# A minibinder against a bacterial DUF559 domain-containing protein

Target sequence: MIDPRILTFARELRREQTDAEELLWKLLRDRRFGGVKFRRQHPVDSYILDFYAHKHRIAIELDGGQHNSDPERRRDDKRSAHLRNQGIHVLRFWNHDVFQQTDAVLTTIWNTLEEAGAFEGAE

Starting binder, 82 residues: QNEFEISLMFPLKDGRTVNFKQKIKKSDFKDEKSLAKLFAKAVEKAYKELSGKMSEEDFEEFIEILIRILILRYKEYRKKQQ

Predicted complex (target, then binder):
């Protein structure tokens, strides 16, 4: 008798594409994270935000990290400034941090939401 | 760096949070058979530590998260060995 969890594990291991975006989405979806509603692939002007908490105007973006250089960081800063002019605060994480530093990523998101007032009504 | 650790703060639907830690040896990432043994051990540990602290729905979601973390860590480790 095969444990269904072992079958799921084998299936996921064989998948050619298992990515950090899916992992983070499973942690955030359905108000799982602090009761906060995140939307996935949310459009703003010409940008598409990986995740977006509309009520608190917080976006999360994941980066592949293969081209982590000063020019790419500068381009990300320009994107952040533009989104900030729209009233949106942007958090950026490397894809590998999502699965290698999961607690740190979640803690950063939590602290940012707390600073935005997401949890004041629950005290 | 012969060992690393997964540390996961997992949010429950009722607003609580549970923490889970799993030590991983480089030998656990040697091949897929070793990874499968690590996964089985981690599931047993999670069941013992967490099954009484969350719904079955939350536990199954936790296991799916654990699967993805282990596989992503494994694949990244194997990629660096090339």
């Amino acid at each position: 008798m095969i444990d269904p969890r072992i079958l799921t594990f084998a299936r996921e291991l064989r998948r050619e594409q298992t990515d950090a975006e899916e992992l983070l989405w499973k942690l955030l979806r359905d108000r799982r994270f602090g009761g906060v509603k995140f939307r996935r692939q949310h459009p703003v002007d010409s940008y598409i935000l990986d995740f977006y908490a509309h009520k608190h105007r917080i976006a999360i973006e994941l980066d592949g990290g293969q081209h982590n250089s000063d020019p790419e960081r500068r381009r990300d800063d320009k994107r952040s400034a533009h989104l900030r002019n729209q009233g949106i605060h942007v958090l950026r994480f490397w894809n590998h941090d999502v699965f290698q530093q999961t607690d740190a990523v979640l803690t950063t998101i939590w602290n940012t939401l707390e600073e935005a007032g997401a949890f004041e009504g629950a005290e | 760096q012969n060992e690393f650790e997964i540390s996961l703060m997992f949010p429950l639907k009722d607003g609580r949070t549970v923490n889970f830690k799993q030590k991983i040896k480089k030998s656990d990432f040697k091949d897929e058979k070793s990874l499968a043994k690590l996964f089985a051990k981690a599931v047993e540990k999670a069941y013992k530590e967490l099954s009484g602290k969350m719904s079955e729905e939350d536990f199954e979601e936790f296991i799916e998260i654990l699967i993805r973390i282990l596989i992503l860590r494994y694949k990244e480790y194997r990629k660096k060995q090339q």

The site on this DUF559 domain-containing protein was largely helical, with hydrophobic side chains set among charged ones. The binder's first strand ran past target Arg32, Phe33 and Asp103, its second helix covered target Phe9 and Leu13, and its long third helix crossed target Arg5, Leu23, Lys26 and Phe99.

All structures and binding outcomes here were computed, not measured. Each trial made substitutions in the parent, meaning the best binder up to that point.

## Strands and helices around the site

In trial 1, after changing serine 7 to histidine and isoleucine 71 to valine, the binder showed a predicted loss in affinity relative to the parent. Ser7, on the first strand, had hydrogen-bonded to target Asp103, and Ile71, on the third helix, had rested against target Phe9, Glu12 and Leu13. The variant had no reliable pose, and either substitution could have been responsible.

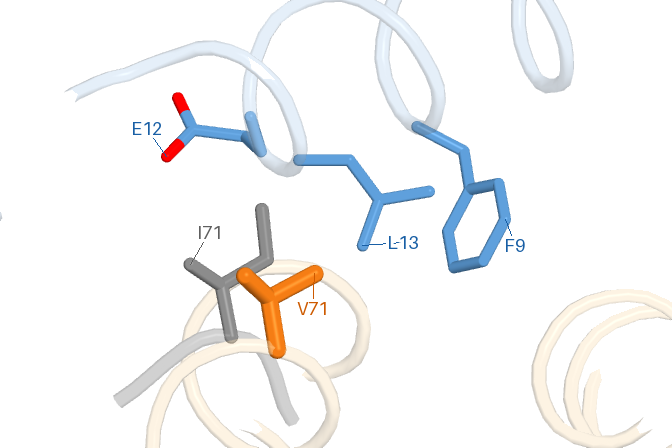
Isoleucine 71 to valine near target Phe9, Glu12 and Leu13, with the old side chain gray, the new one orange and target residues blue. Dashes in these pictures mark polar contacts in a single prediction; some don't hold up in repeat predictions, and the text doesn't count them.

Trial 2, lysine 13 to glutamate, registered a computed drop in affinity. This loop lysine had lain against target Arg32 despite their like charges, so an acid might have seemed a better partner. No dependable pose emerged, leaving the loss unexplained.

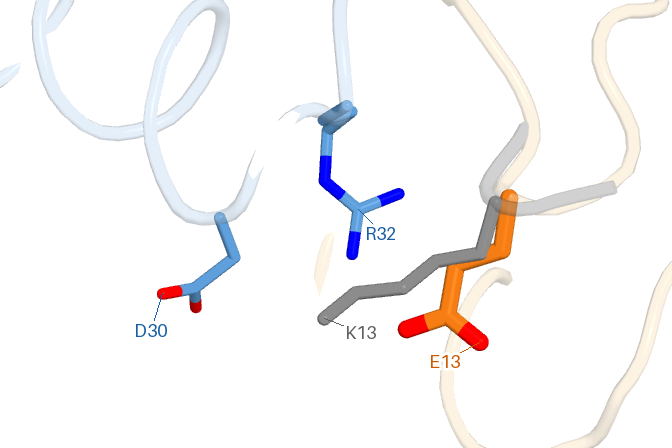
Lysine 13 to glutamate, with target Asp30 and Arg32.

In trial 3, phenylalanine 39 to isoleucine was harmful to predicted binding. From the second helix, the ring had covered target Arg5, Ile6 and Phe9. The variant could not be placed with confidence; a smaller, branched side chain probably could not span that patch.

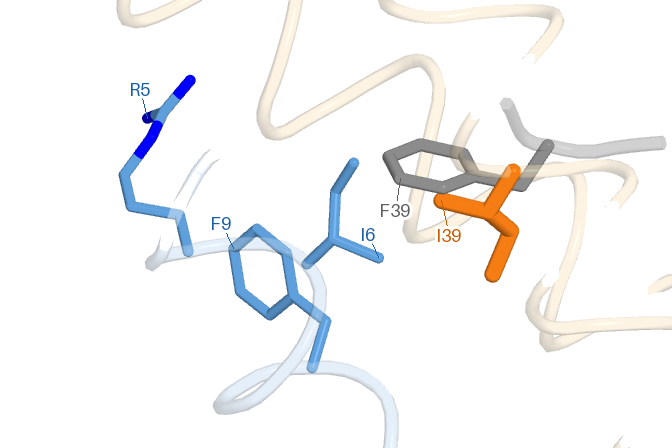
Phenylalanine 39 to isoleucine, with target Arg5, Ile6 and Phe9.

Trial 4 combined leucine 8 to valine with glutamate 64 to leucine, and modelled affinity fell. Leu8, on the first strand, had touched target Thr102, while Glu64, on the third helix, had formed a salt bridge with target Lys26. Leucine cannot form that bridge, but the pose was uncertain and the two effects were inseparable.

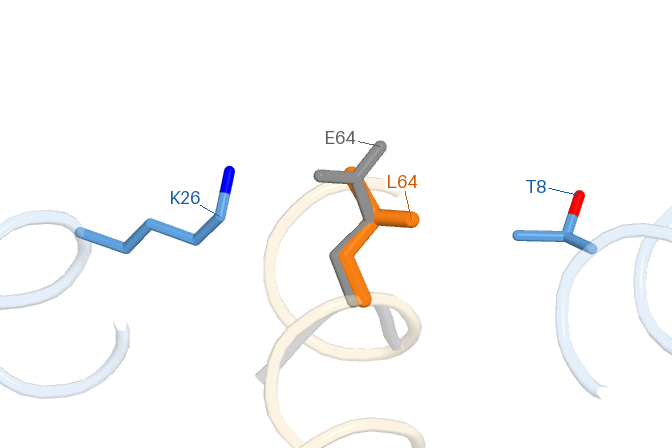
Glutamate 64 to leucine, with target Thr8 and Lys26.

Trial 5, threonine 17 to phenylalanine, registered a large predicted gain and became the parent. The threonine, on the second strand, had made no lasting contact, whereas the ring reached target Phe33 and Trp110. Binder Pro11 also picked up target Leu27. Covering an unused aromatic patch was the likely source of the gain.

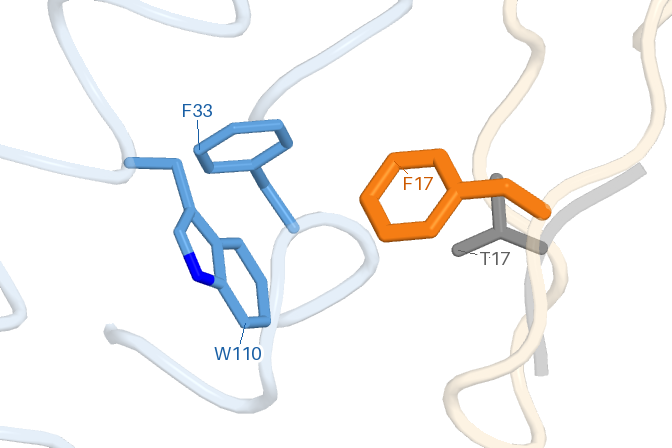
Threonine 17 to phenylalanine, with target Phe33 and Trp110.

## The third helix around target Lys26

In trial 6, glutamate 64 to tryptophan was very harmful to computed binding. The glutamate only grazed target Lys26 in this parent, and the indole lay across target Glu22, Leu23 and Lys26. More contact did not help, perhaps because it cost an acid beside the lysine.

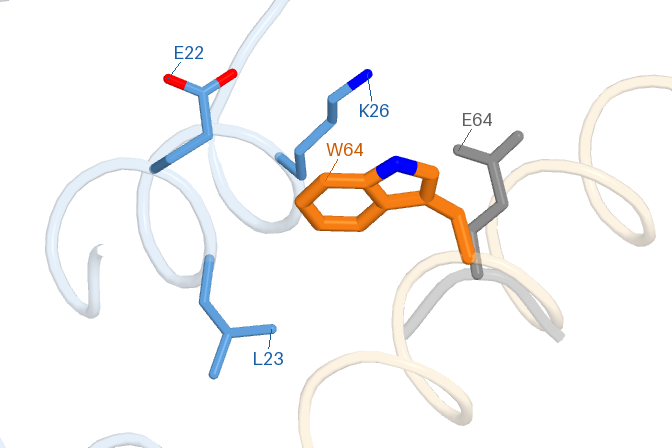
Glutamate 64 to tryptophan, with target Glu22, Leu23 and Lys26.

In trial 7, after changing isoleucine 65 to valine and glutamate 76 to aspartate, the binder showed a predicted gain in affinity, and both were carried forward. Val65 kept target Leu23 and Leu27 but gave up Lys26. Further along the helix, Asp76 stayed against target Phe99 and added a hydrogen bond to target Gln100. That bond may have helped, though neither substitution was tested alone.

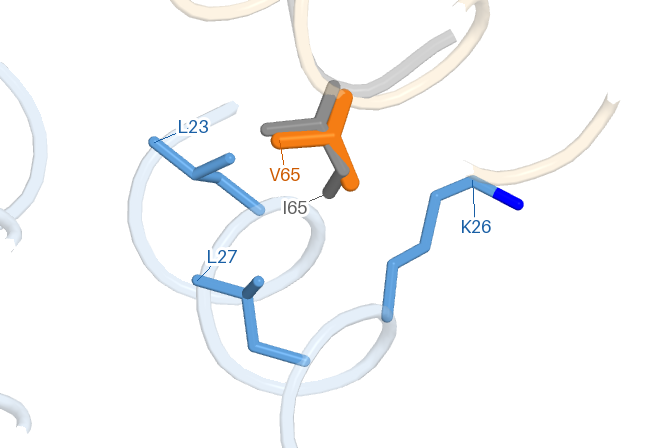
Isoleucine 65 to valine, with target Leu23, Lys26 and Leu27.

Trial 8, glutamate 61 to aspartate, registered little change in expected affinity, and the parent stayed. The shorter acid traded salt bridges with target Lys26 and Arg29 for one with target Arg32, while binder Lys13 paired with target Asp30. The exchanges apparently balanced out.

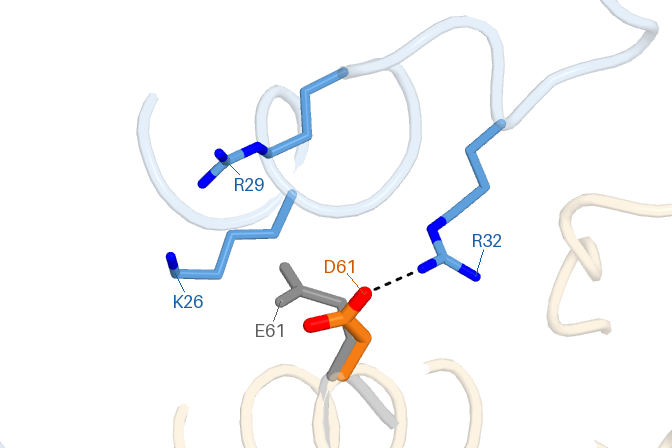
Glutamate 61 to aspartate, with target Lys26, Arg29 and Arg32.

## The first strand and the helical face

In trial 9, phenylalanine 10 to tryptophan together with lysine 13 to glycine was very harmful to predicted binding. Phe10, on the first strand, had sat against target Leu27 and Arg32, and Lys13 against that same arginine. No trustworthy pose remained. A bulkier ring or a more flexible loop could each have disturbed this region.

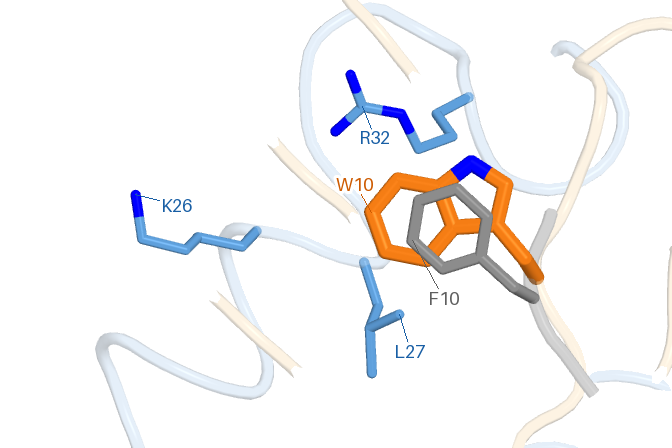
Phenylalanine 10 to tryptophan, with target Lys26, Leu27 and Arg32.

Trial 10 changed glutamate 60 to aspartate and valine 65 to alanine, both on the third helix, and modelled affinity fell sharply. Asp60 preserved the salt bridge to target Arg5, but Ala65 scarcely reached target Leu23 and Leu27. Lost hydrophobic packing seemed the likelier cause, although the pairing left that unproven.

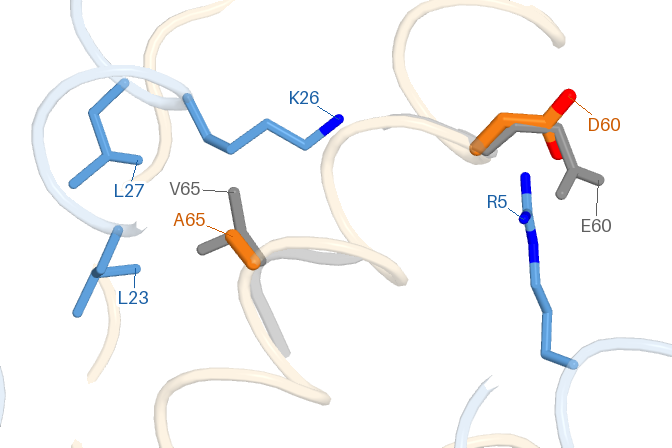
Valine 65 to alanine and glutamate 60 to aspartate, with target Arg5, Leu23, Lys26 and Leu27.

Trial 11, glutamate 32 to tyrosine, registered a large computed loss. On the second helix, the glutamate had touched target Leu13 and formed a salt bridge with target Arg14. Tyrosine kept only the leucine contact, suggesting that the charge mattered.

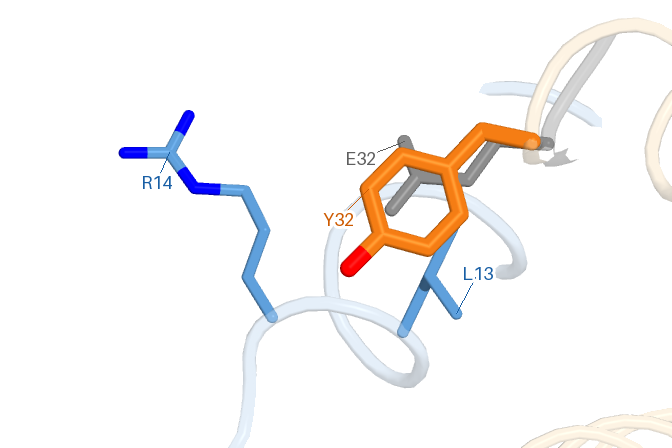
Glutamate 32 to tyrosine, with target Leu13 and Arg14.

In trial 12, isoleucine 71 to glutamate was very harmful to expected binding. The glutamate made no stable contact where isoleucine had met target Phe9, Glu12 and Leu13, and binder Glu32 and Leu35 lost their hold nearby. A carboxylate presumably suited neither the hydrophobic pair nor the neighboring acid.

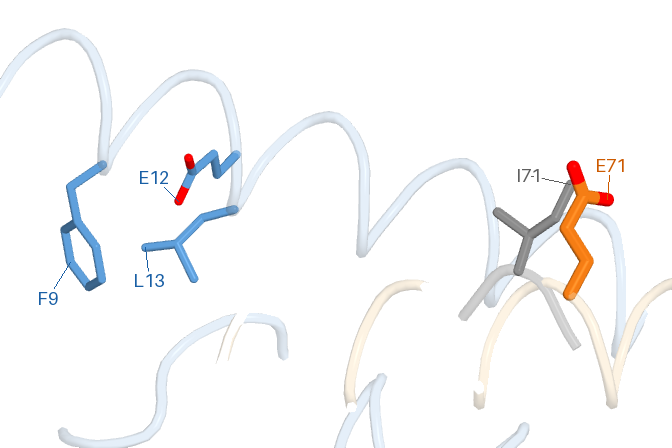
Isoleucine 71 to glutamate, with target Phe9, Glu12 and Leu13.

In trial 13, after changing phenylalanine 10 to glutamate, the binder showed a large predicted loss and had no reliable pose. Although an acid might have paired with target Arg32, it could not replace the ring's packing against that residue and target Leu27, which probably mattered more.

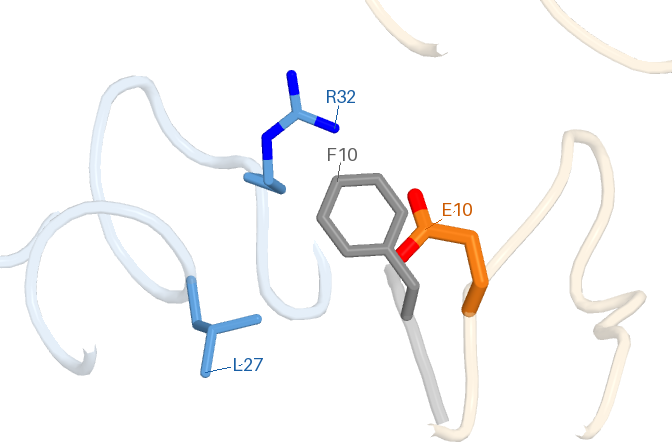
Phenylalanine 10 to glutamate, with the variant laid onto the earlier design's pose beside target Leu27 and Arg32.

Trial 14, leucine 12 to tryptophan, registered a steep drop in modelled affinity. Both side chains at this first-strand position only brushed target Arg32. However, binder Pro11 lost its backbone hydrogen bond to that arginine and binder Lys13 lost its packing there, so the added bulk may have displaced the strand.

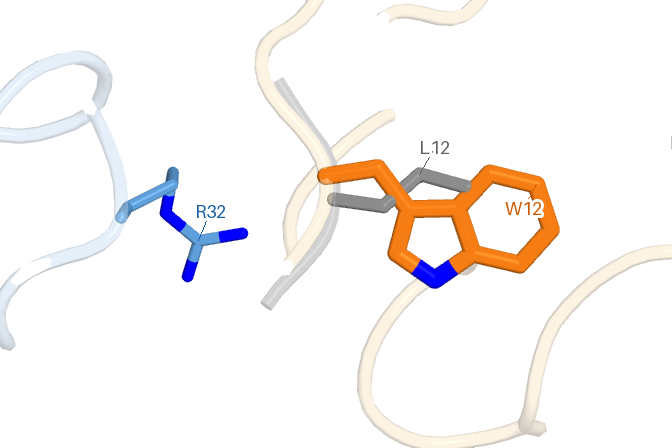
Leucine 12 to tryptophan, with target Arg32.

In trial 15, proline 11 to phenylalanine was harmful to predicted binding. The new ring kept the proline's contacts with target Arg32 and Phe33, and exchanged target Leu27 for Trp110. Meanwhile binder Phe17 lost both its aromatic partners and binder Phe10 lost target Leu27. The rings at 11 and 17 seemed to compete for one patch.

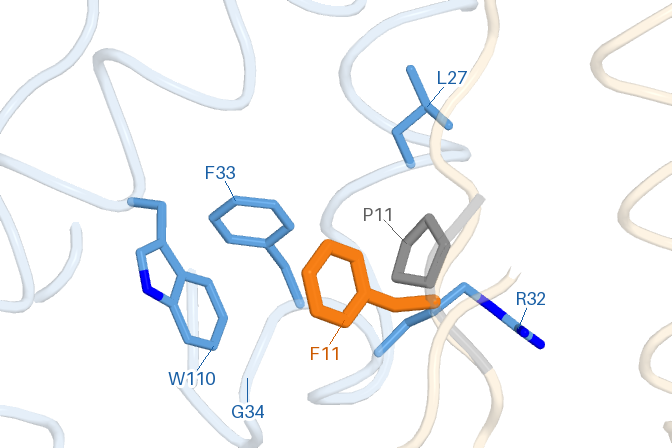
Proline 11 to phenylalanine, with target Leu27, Arg32, Phe33, Gly34 and Trp110.

## The third helix between target Leu13 and Phe99

Trial 16 changed arginine 73 to tyrosine, and computed affinity declined. Like the arginine, tyrosine lay against target Phe99 and Gln100, and it also hydrogen-bonded to the Gln100 backbone. Binder Arg68 lost contact with target Glu22, but these small shifts did not clearly explain the result.

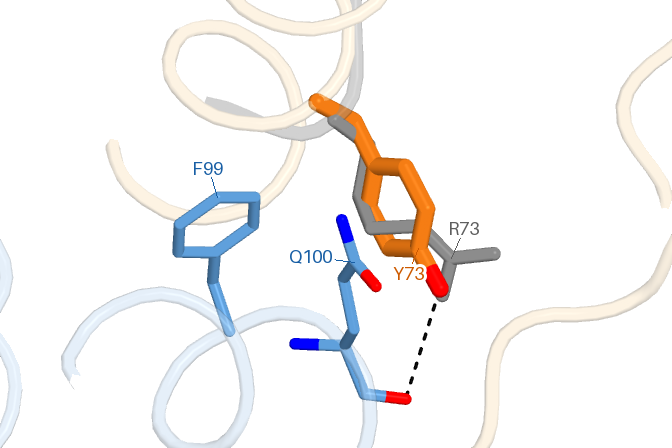
Arginine 73 to tyrosine, with target Phe99 and Gln100.

Trial 17, isoleucine 71 to phenylalanine, registered a predicted loss. The ring left target Phe9, Glu12 and Leu13 and only skimmed target Arg14 and Thr18. Contacts along the second helix also shifted, with binder Leu35 losing target Phe9. Since glutamate had also fared poorly here, the position appeared to need the right shape as well as hydrophobicity.

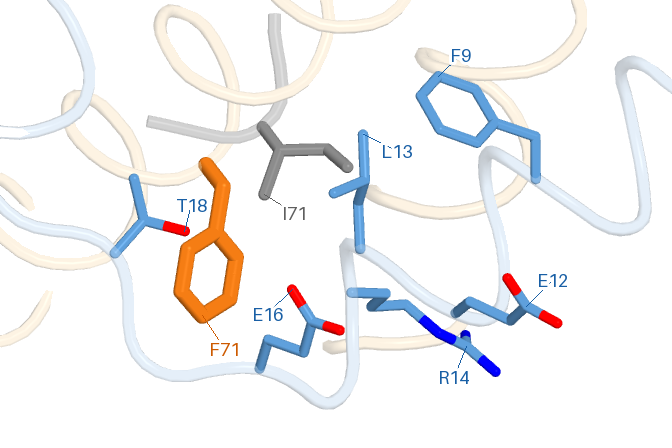
Isoleucine 71 to phenylalanine, with target Phe9, Glu12, Leu13, Arg14, Glu16 and Thr18.

In trial 18, arginine 68 to methionine was beneficial for predicted binding and was kept. The arginine had formed a salt bridge with target Glu12 but sat near the like charge of target Lys26. Methionine retained the packing against target Glu22, Leu23 and Lys26 and added Thr18. Relieving repulsion with a flexible nonpolar side chain plausibly outweighed the lost bridge.

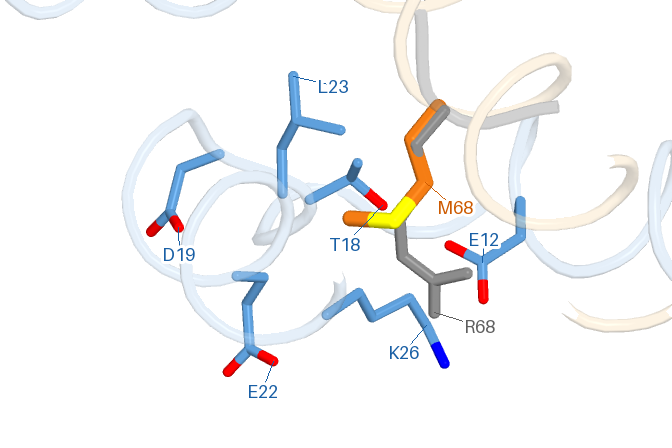
Arginine 68 to methionine, with target Glu12, Thr18, Asp19, Glu22, Leu23 and Lys26.

## The interface as a whole

The best design carried Phe17, Val65, Met68 and Asp76. Its interface was modelled with confidence, and its predicted binding was far better than the starting binder's.

Final sequence: QNEFEISLMFPLKDGRFVNFKQKIKKSDFKDEKSLAKLFAKAVEKAYKELSGKMSEEDFEEFIEVLIMILILRYKDYRKKQQ

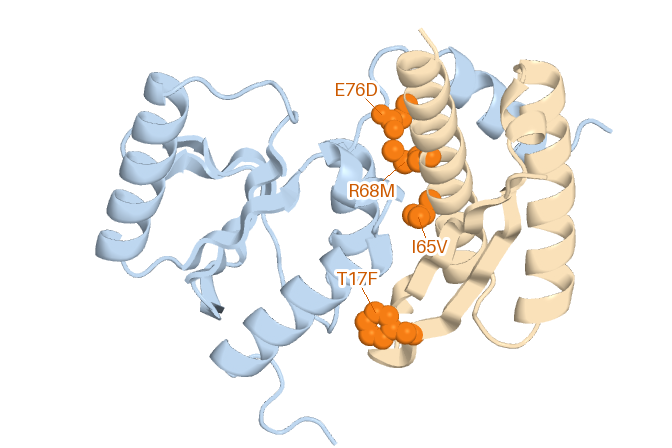
The final complex, with the target pale blue, the binder pale orange and side chains that differ from the start as orange spheres.

The predictions favored well-fitted hydrophobic side chains on the target's nonpolar patches. Binder Phe17 covered target Phe33 and Trp110, with Phe10 and Pro11 alongside at target Leu27 and Arg32. Binder Phe39 and Ile71 held the patch around target Phe9. Near target Leu23, the models favored an uncharged methionine at 68 and valine at 65, the latter only as tested with Asp76.

Around these patches, the predictions favored keeping acids at binder 32 and 64, near target Arg14 and Lys26, while either acid served at 61. The best design also retained Lys13, Arg73 and the first strand's hydrogen bonds to target Arg32 and Asp103. The changes to avoid, by these predictions, were acids at binder 10, 13 or 71, a smaller side chain at 39, and aromatic rings at 11, 12, 32, 64, 71 or 73.